The target was the molybdopterin synthase sulfur carrier subunit from Gemmatimonadota.

Target sequence: MLTSRLESAAIHVQLFARYADLLGAGSVELPAEGVATVGDVLARIRALPGGSDIGSGALVAVNLRQARPDQPVSPGDEVAVLPPLAGG

Starting antibody Fv, with each chain numbered sequentially: VH: QVQLVESGGGVVQPGRSLRLSCAASGFTFSTSDMHWVRQTPDRGLEWVAIIYYKLNIVFYADSVKGRFTISRDNYKNTLYLQMNSLRAEDTAVYFCAREEVLERGISQILYWGQGTLVTVSS VL: DIQMTQSPSTLSASVGDRVTITCRASQSVYSYVAWYQQKPGKAPKLLIYKASSLHTGVPSRFSGSGSGTEFTLTISGLQPDDFVTYYCLQSYSLITFGQGTKVEIK

All structures and binding outcomes here came from computation, and none was checked by experiment.

The first variant was heavy Y52G, in CDR-H2, where the tyrosine lay against target L82 and hydrogen-bonded to the backbone of P83 and P84. Computed binding went down sharply from the starting design, and the complex could not be modelled with confidence. Glycine has neither ring nor hydroxyl, so it probably removed a hydrophobic and a polar anchor at once.

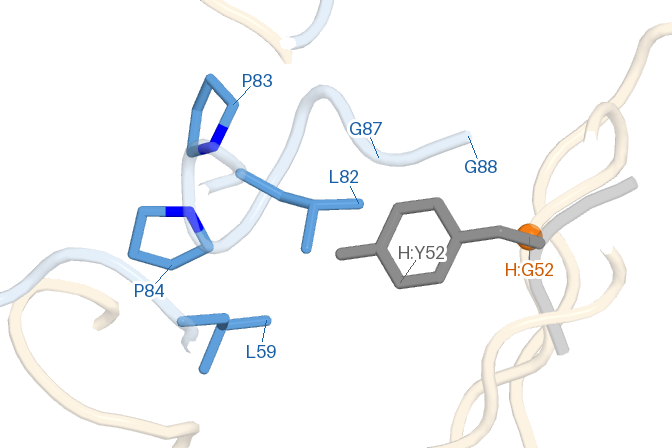
Heavy Y52G near target L82, P83 and P84, with the old side chain gray, the new one orange and target residues blue. These views use one predicted model apiece and draw its polar contacts as dashes; the text follows the consensus of the predictions, so the two can differ.

Heavy Y52G was next paired with light S93A, replacing a CDR-L3 serine that grazed target G57 and P84. This variant ranked worse than the incumbent, still the starting design. Light A93 rested on target G57, but heavy G52 kept no consistent contact and heavy I57 lost target L82. The alanine may have softened the loss without making up for the tyrosine.

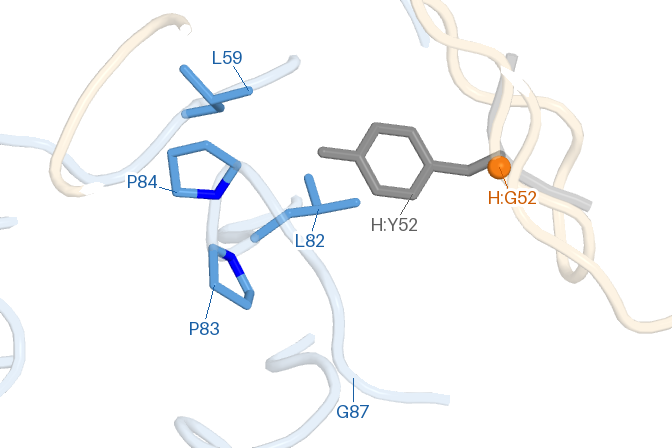
Heavy Y52G with target L59, L82, P83 and P84.

Heavy E99F replaced a CDR-H3 glutamate that touched target L85 and hydrogen-bonded to the A86 backbone. The swap was predicted to impair binding severely. The phenylalanine stretched along the target's tail from L85 to G88, but the hydrogen bond was gone. This glycine-rich stretch offers mostly backbone, which probably suits a polar partner better than a ring.

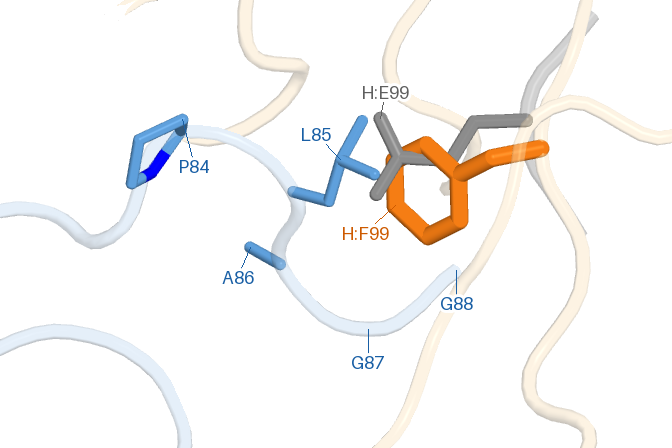
Heavy E99F beside target L85, A86, G87 and G88.

Heavy Y52S put a small hydroxyl side chain in place of the tyrosine that contacted target L82, P83 and P84. It ranked far worse. Serine only brushed target L82 and made neither backbone bond, while heavy I57 lost target F16 and L82. A hydroxyl apparently needed the ring's reach to be useful here.

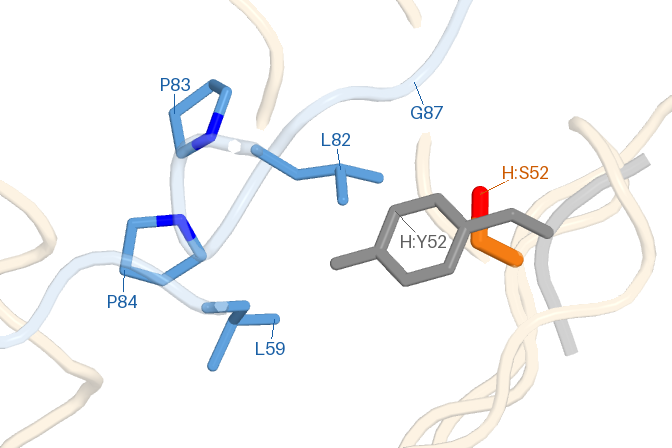
Heavy Y52S with target L82, P83 and P84.

Light Y92R changed a CDR-L3 tyrosine that lay on target G57 and hydrogen-bonded to the S56 backbone. Computed binding went down. Arginine skimmed target R18, Y19, D53, G55, G57 and P84 without restoring that bond. A flexible, charged chain likely fitted this shallow loop less well than a flat ring.

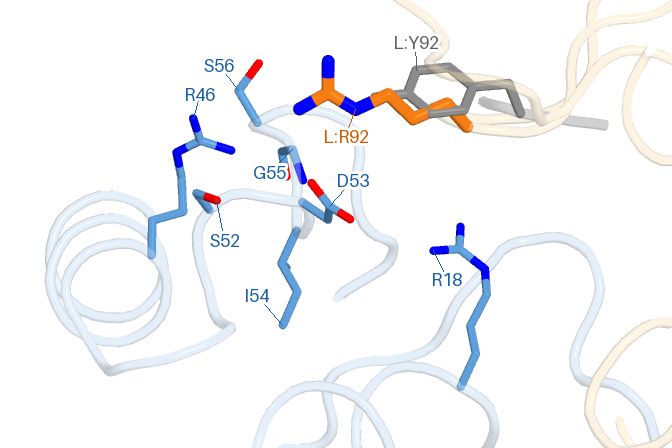
Light Y92R near target R18, D53, G55 and S56.

Heavy E99W came with light S93F, replacing the glutamate bonded to target A86 and the serine at the edge of target G57 and P84. The pair ranked far worse, and no reliable binding arrangement emerged. Losing the glutamate's hydrogen bond was a plausible cause, though either large ring could also have crowded the interface.

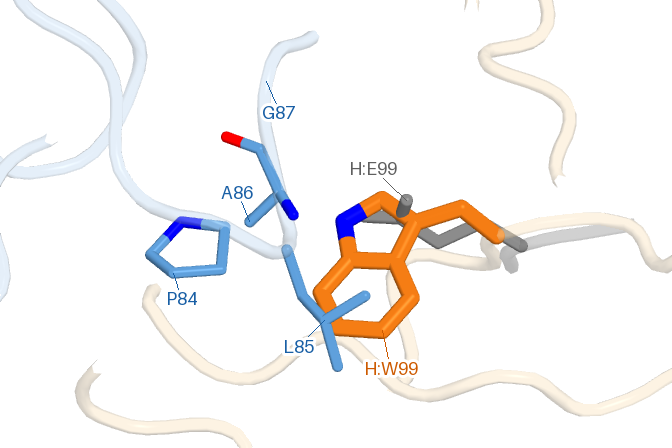
Heavy E99W, laid onto the incumbent's pose, with target P84, L85, A86 and G87.

The next variant combined heavy D33Y and heavy F59I. The CDR-H1 aspartate had grazed target G87 and G88, while the CDR-H2 phenylalanine covered target L59, V60, A61, Q66 and L82. The swaps were predicted to impair binding. Heavy Y33 reached target A86, but heavy I59 missed V60 and A61, and heavy Y52 lost its bond to target P84. Thinner coverage of the hydrophobic strand may have contributed, but neither swap was isolated.

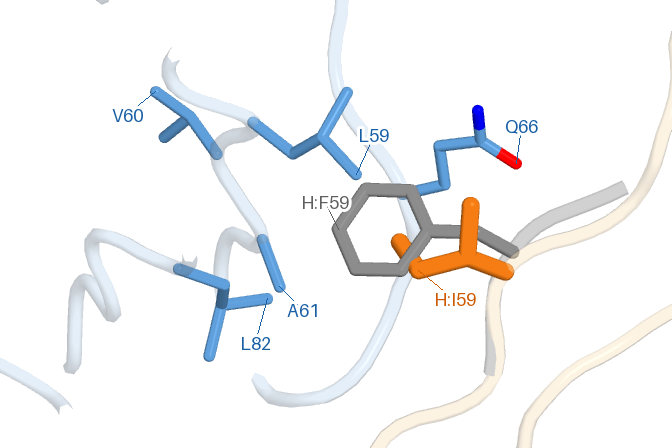
Heavy F59I against target L59, V60, A61, Q66 and L82.

Heavy H35I and light S93W replaced two marginal contacts, the histidine's with target L85 and the serine's with target G57 and P84. Computed binding fell steeply. The isoleucine remained marginal, the tryptophan spread over target G57, A58 and L59, and heavy I57 lost target L82. These contacts did not explain so large a drop.

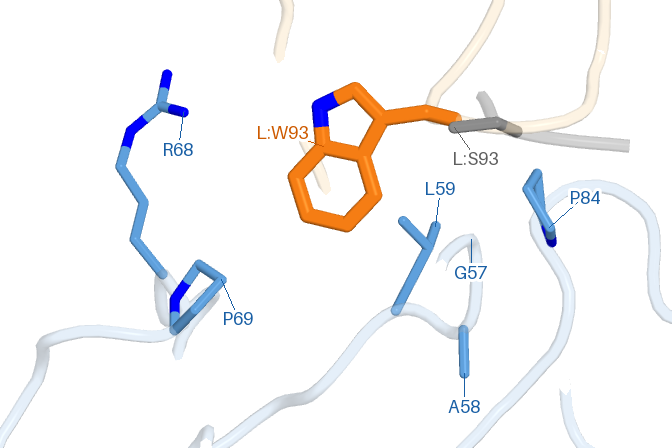
Light S93W beside target G57, A58 and L59.

Heavy Y52W enlarged the ring bonded to target P83 and P84, and the accompanying heavy V58L replaced a valine that brushed target L64 and Q66. This variant ranked far worse. Tryptophan touched target F16, L82, P83 and A86 but made neither hydrogen bond. Heavy L58 only grazed target Q66, and heavy I57 lost target L64. Extra surface seemed a poor substitute for the hydroxyl, although the leucine may have shared the blame.

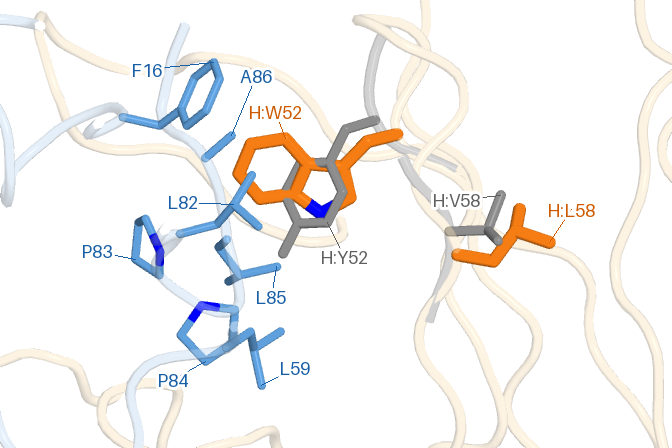
Heavy Y52W and V58L with target F16, L82, P83 and A86.

Heavy R104S changed a CDR-H3 arginine that had no lasting contact with the target. Computed binding went up, and the variant became the incumbent. The serine made no lasting contact either, so any benefit was presumably indirect, perhaps through loop shape or the removal of a positive charge.

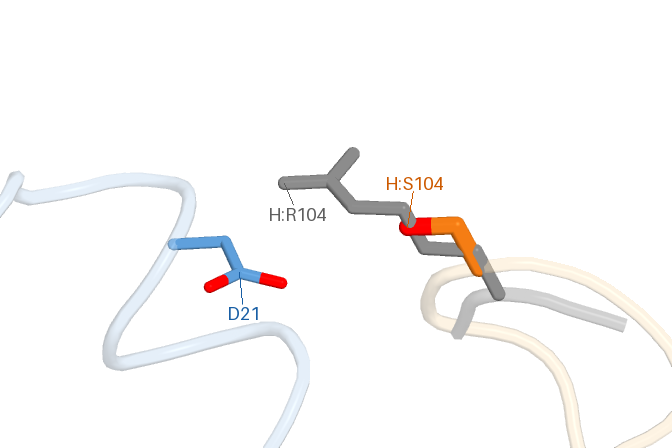
Heavy R104S with target D21.

On that background, heavy D33F was combined with light S91E. The aspartate had lightly touched target A86, G87 and G88, and the CDR-L3 serine sat against target L85. Binding was predicted to suffer greatly, and the model found no dependable placement. A charge beside the leucine, a ring beside the tail's backbone, or both may have been responsible.

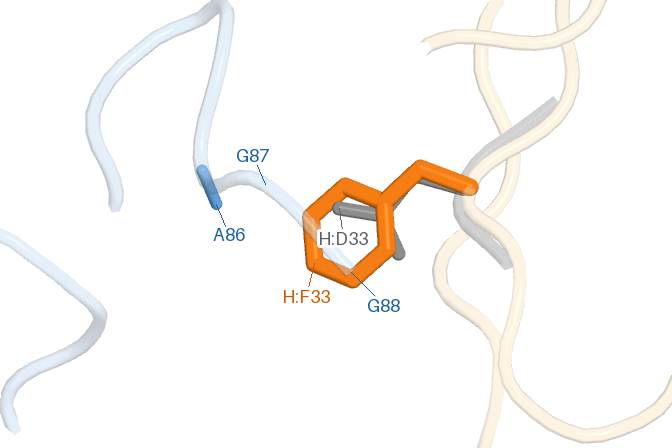
Heavy D33F, laid onto the incumbent's pose, with target A86, G87 and G88.

Heavy S107A and light Y32N each replaced a hydrogen-bonding residue. In the incumbent, the CDR-H3 serine bonded to the target G87 backbone, and the CDR-L1 tyrosine bonded to and lay against target R18. The pair ranked better and was carried forward. Heavy A107 and heavy I109 now both met target L85, while light N32 had no persistent contact. A fuller hydrophobic enclosure of L85 plausibly outweighed the lost bonds, though the swaps were not tested separately.

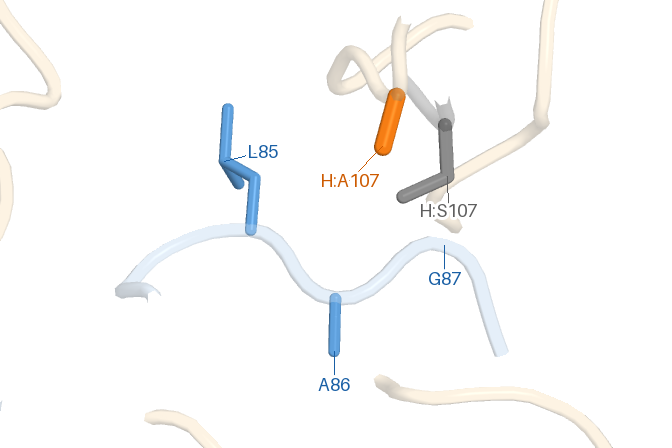
Heavy S107A beside target L85, A86 and G87.

Heavy V58E was paired with light Y30S. The valine had just brushed target Q66, and the CDR-L1 tyrosine had no regular target contact. The swaps were predicted to improve binding, and both joined the incumbent. Heavy E58 still only brushed target Q66 and light S30 stayed clear, but light S93 gained a hydrogen bond to the target G57 backbone. A small adjustment of the light-chain loops may have helped, with neither swap clearly responsible.

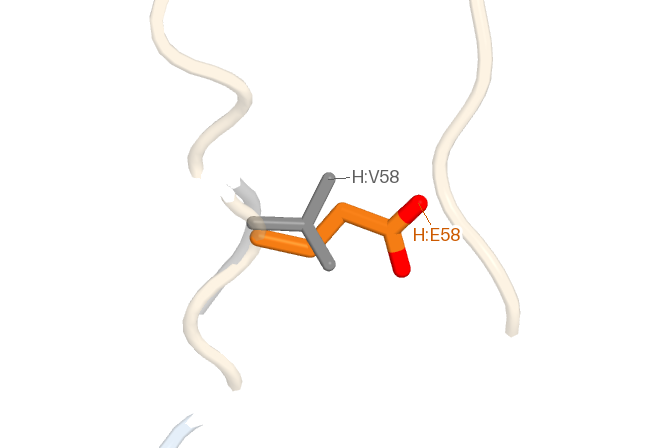
Heavy V58E, with no target residue close enough to be drawn.

Heavy I57Y and light S91E replaced an isoleucine nestled among target F16, A61, L64 and L82 and the serine against target L85. Computed binding went down. The tyrosine kept those partners and added target A80, but heavy L55 lost target L64, and light E91 remained against L85. The ring may have crowded its neighbour, or the carboxylate may have been costly beside a leucine.

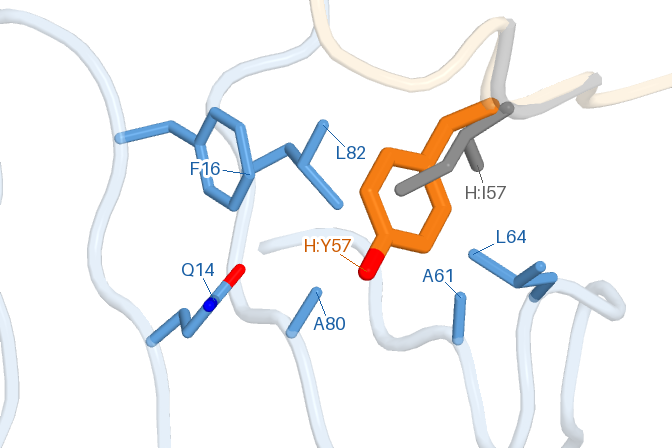
Heavy I57Y among target F16, A61, L64, A80 and L82.

Heavy Y52L came with light S93N. In the incumbent, the tyrosine touched target L82 and A86 and bonded to P83 and P84, while the serine touched and bonded to target G57. The variant ranked far worse. Heavy L52 only skimmed target L82 and L85, and light N93 only skimmed target L59. The binder shifted, and heavy D33 lost the hydrogen bonds it had acquired to target G88. Removing backbone anchors on both chains probably let the complex slip.

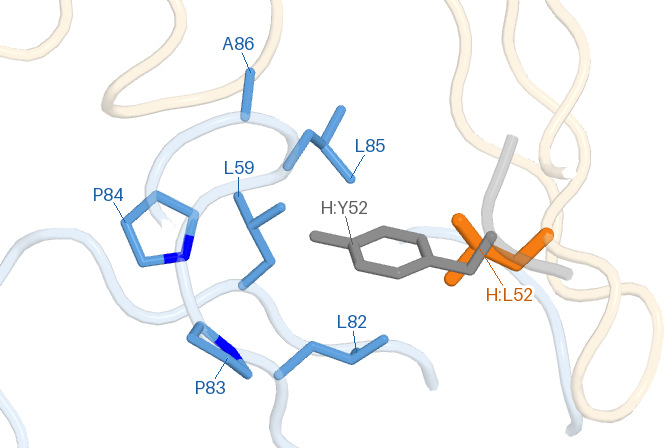
Heavy Y52L near target L82, P83, P84 and L85.

Heavy F59L and light L94M changed the phenylalanine spanning target L59, V60, A61, Q66 and L82 and the leucine touching target L59. They were predicted to impair binding. Light M94 kept its partner, but heavy L59 retained only target L59 and Q66. Heavy K65 also lost target Q66, and light S93 lost its bond to target G57. As with isoleucine, a smaller side chain seemed unable to cover the ring's patch, though the methionine's part was unresolved.

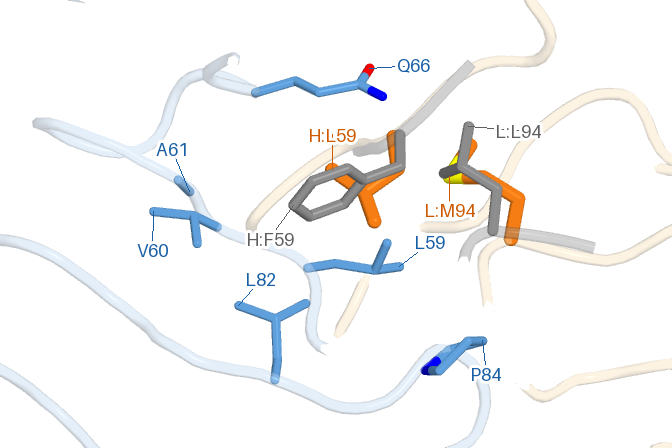
Heavy F59L and light L94M with target L59, V60, A61, Q66 and L82.

The best design carried heavy V58E, R104S and S107A with light Y30S and Y32N. It ranked far better than the start, and its predicted interface was confident.

Final sequence: VH: QVQLVESGGGVVQPGRSLRLSCAASGFTFSTSDMHWVRQTPDRGLEWVAIIYYKLNIEFYADSVKGRFTISRDNYKNTLYLQMNSLRAEDTAVYFCAREEVLESGIAQILYWGQGTLVTVSS VL: DIQMTQSPSTLSASVGDRVTITCRASQSVSSNVAWYQQKPGKAPKLLIYKASSLHTGVPSRFSGSGSGTEFTLTISGLQPDDFVTYYCLQSYSLITFGQGTKVEIK

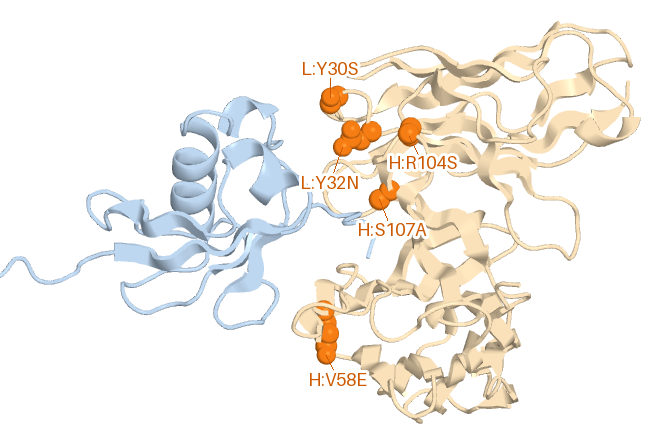
The final complex, with the target pale blue, the binder pale orange and side chains that differ from the start as orange spheres.

The predictions favored hydrophobic cover on the target's strands and polar partners for its exposed backbone. Heavy Y52 supplied both, with a ring on target L82 and hydrogen bonds to P83 and P84, and every variant replacing it ranked lower. The patch of target F16, L59, A61, L64 and L82 appeared to suit aromatic heavy F59 alongside aliphatic heavy L55, heavy I57 and light L94. Along the tail, the favored design bonded heavy E99 to target A86 and G87 and heavy D33 to G88, and surrounded target L85 with uncharged heavy A107, heavy I109, light S91 and light I95. Light Y92 and a small light S93 held the target loop at S56 and G57.

The predictions disfavored trading heavy E99 for a ring or light Y92 for arginine. On evidence from paired swaps only, they also argued against rings at heavy 33 or light 93, a smaller heavy 59 and a charge at light 91. The computed gains came from leaving the core intact and changing its margins, mostly to smaller side chains, while the light-chain contact with target R18 appeared dispensable.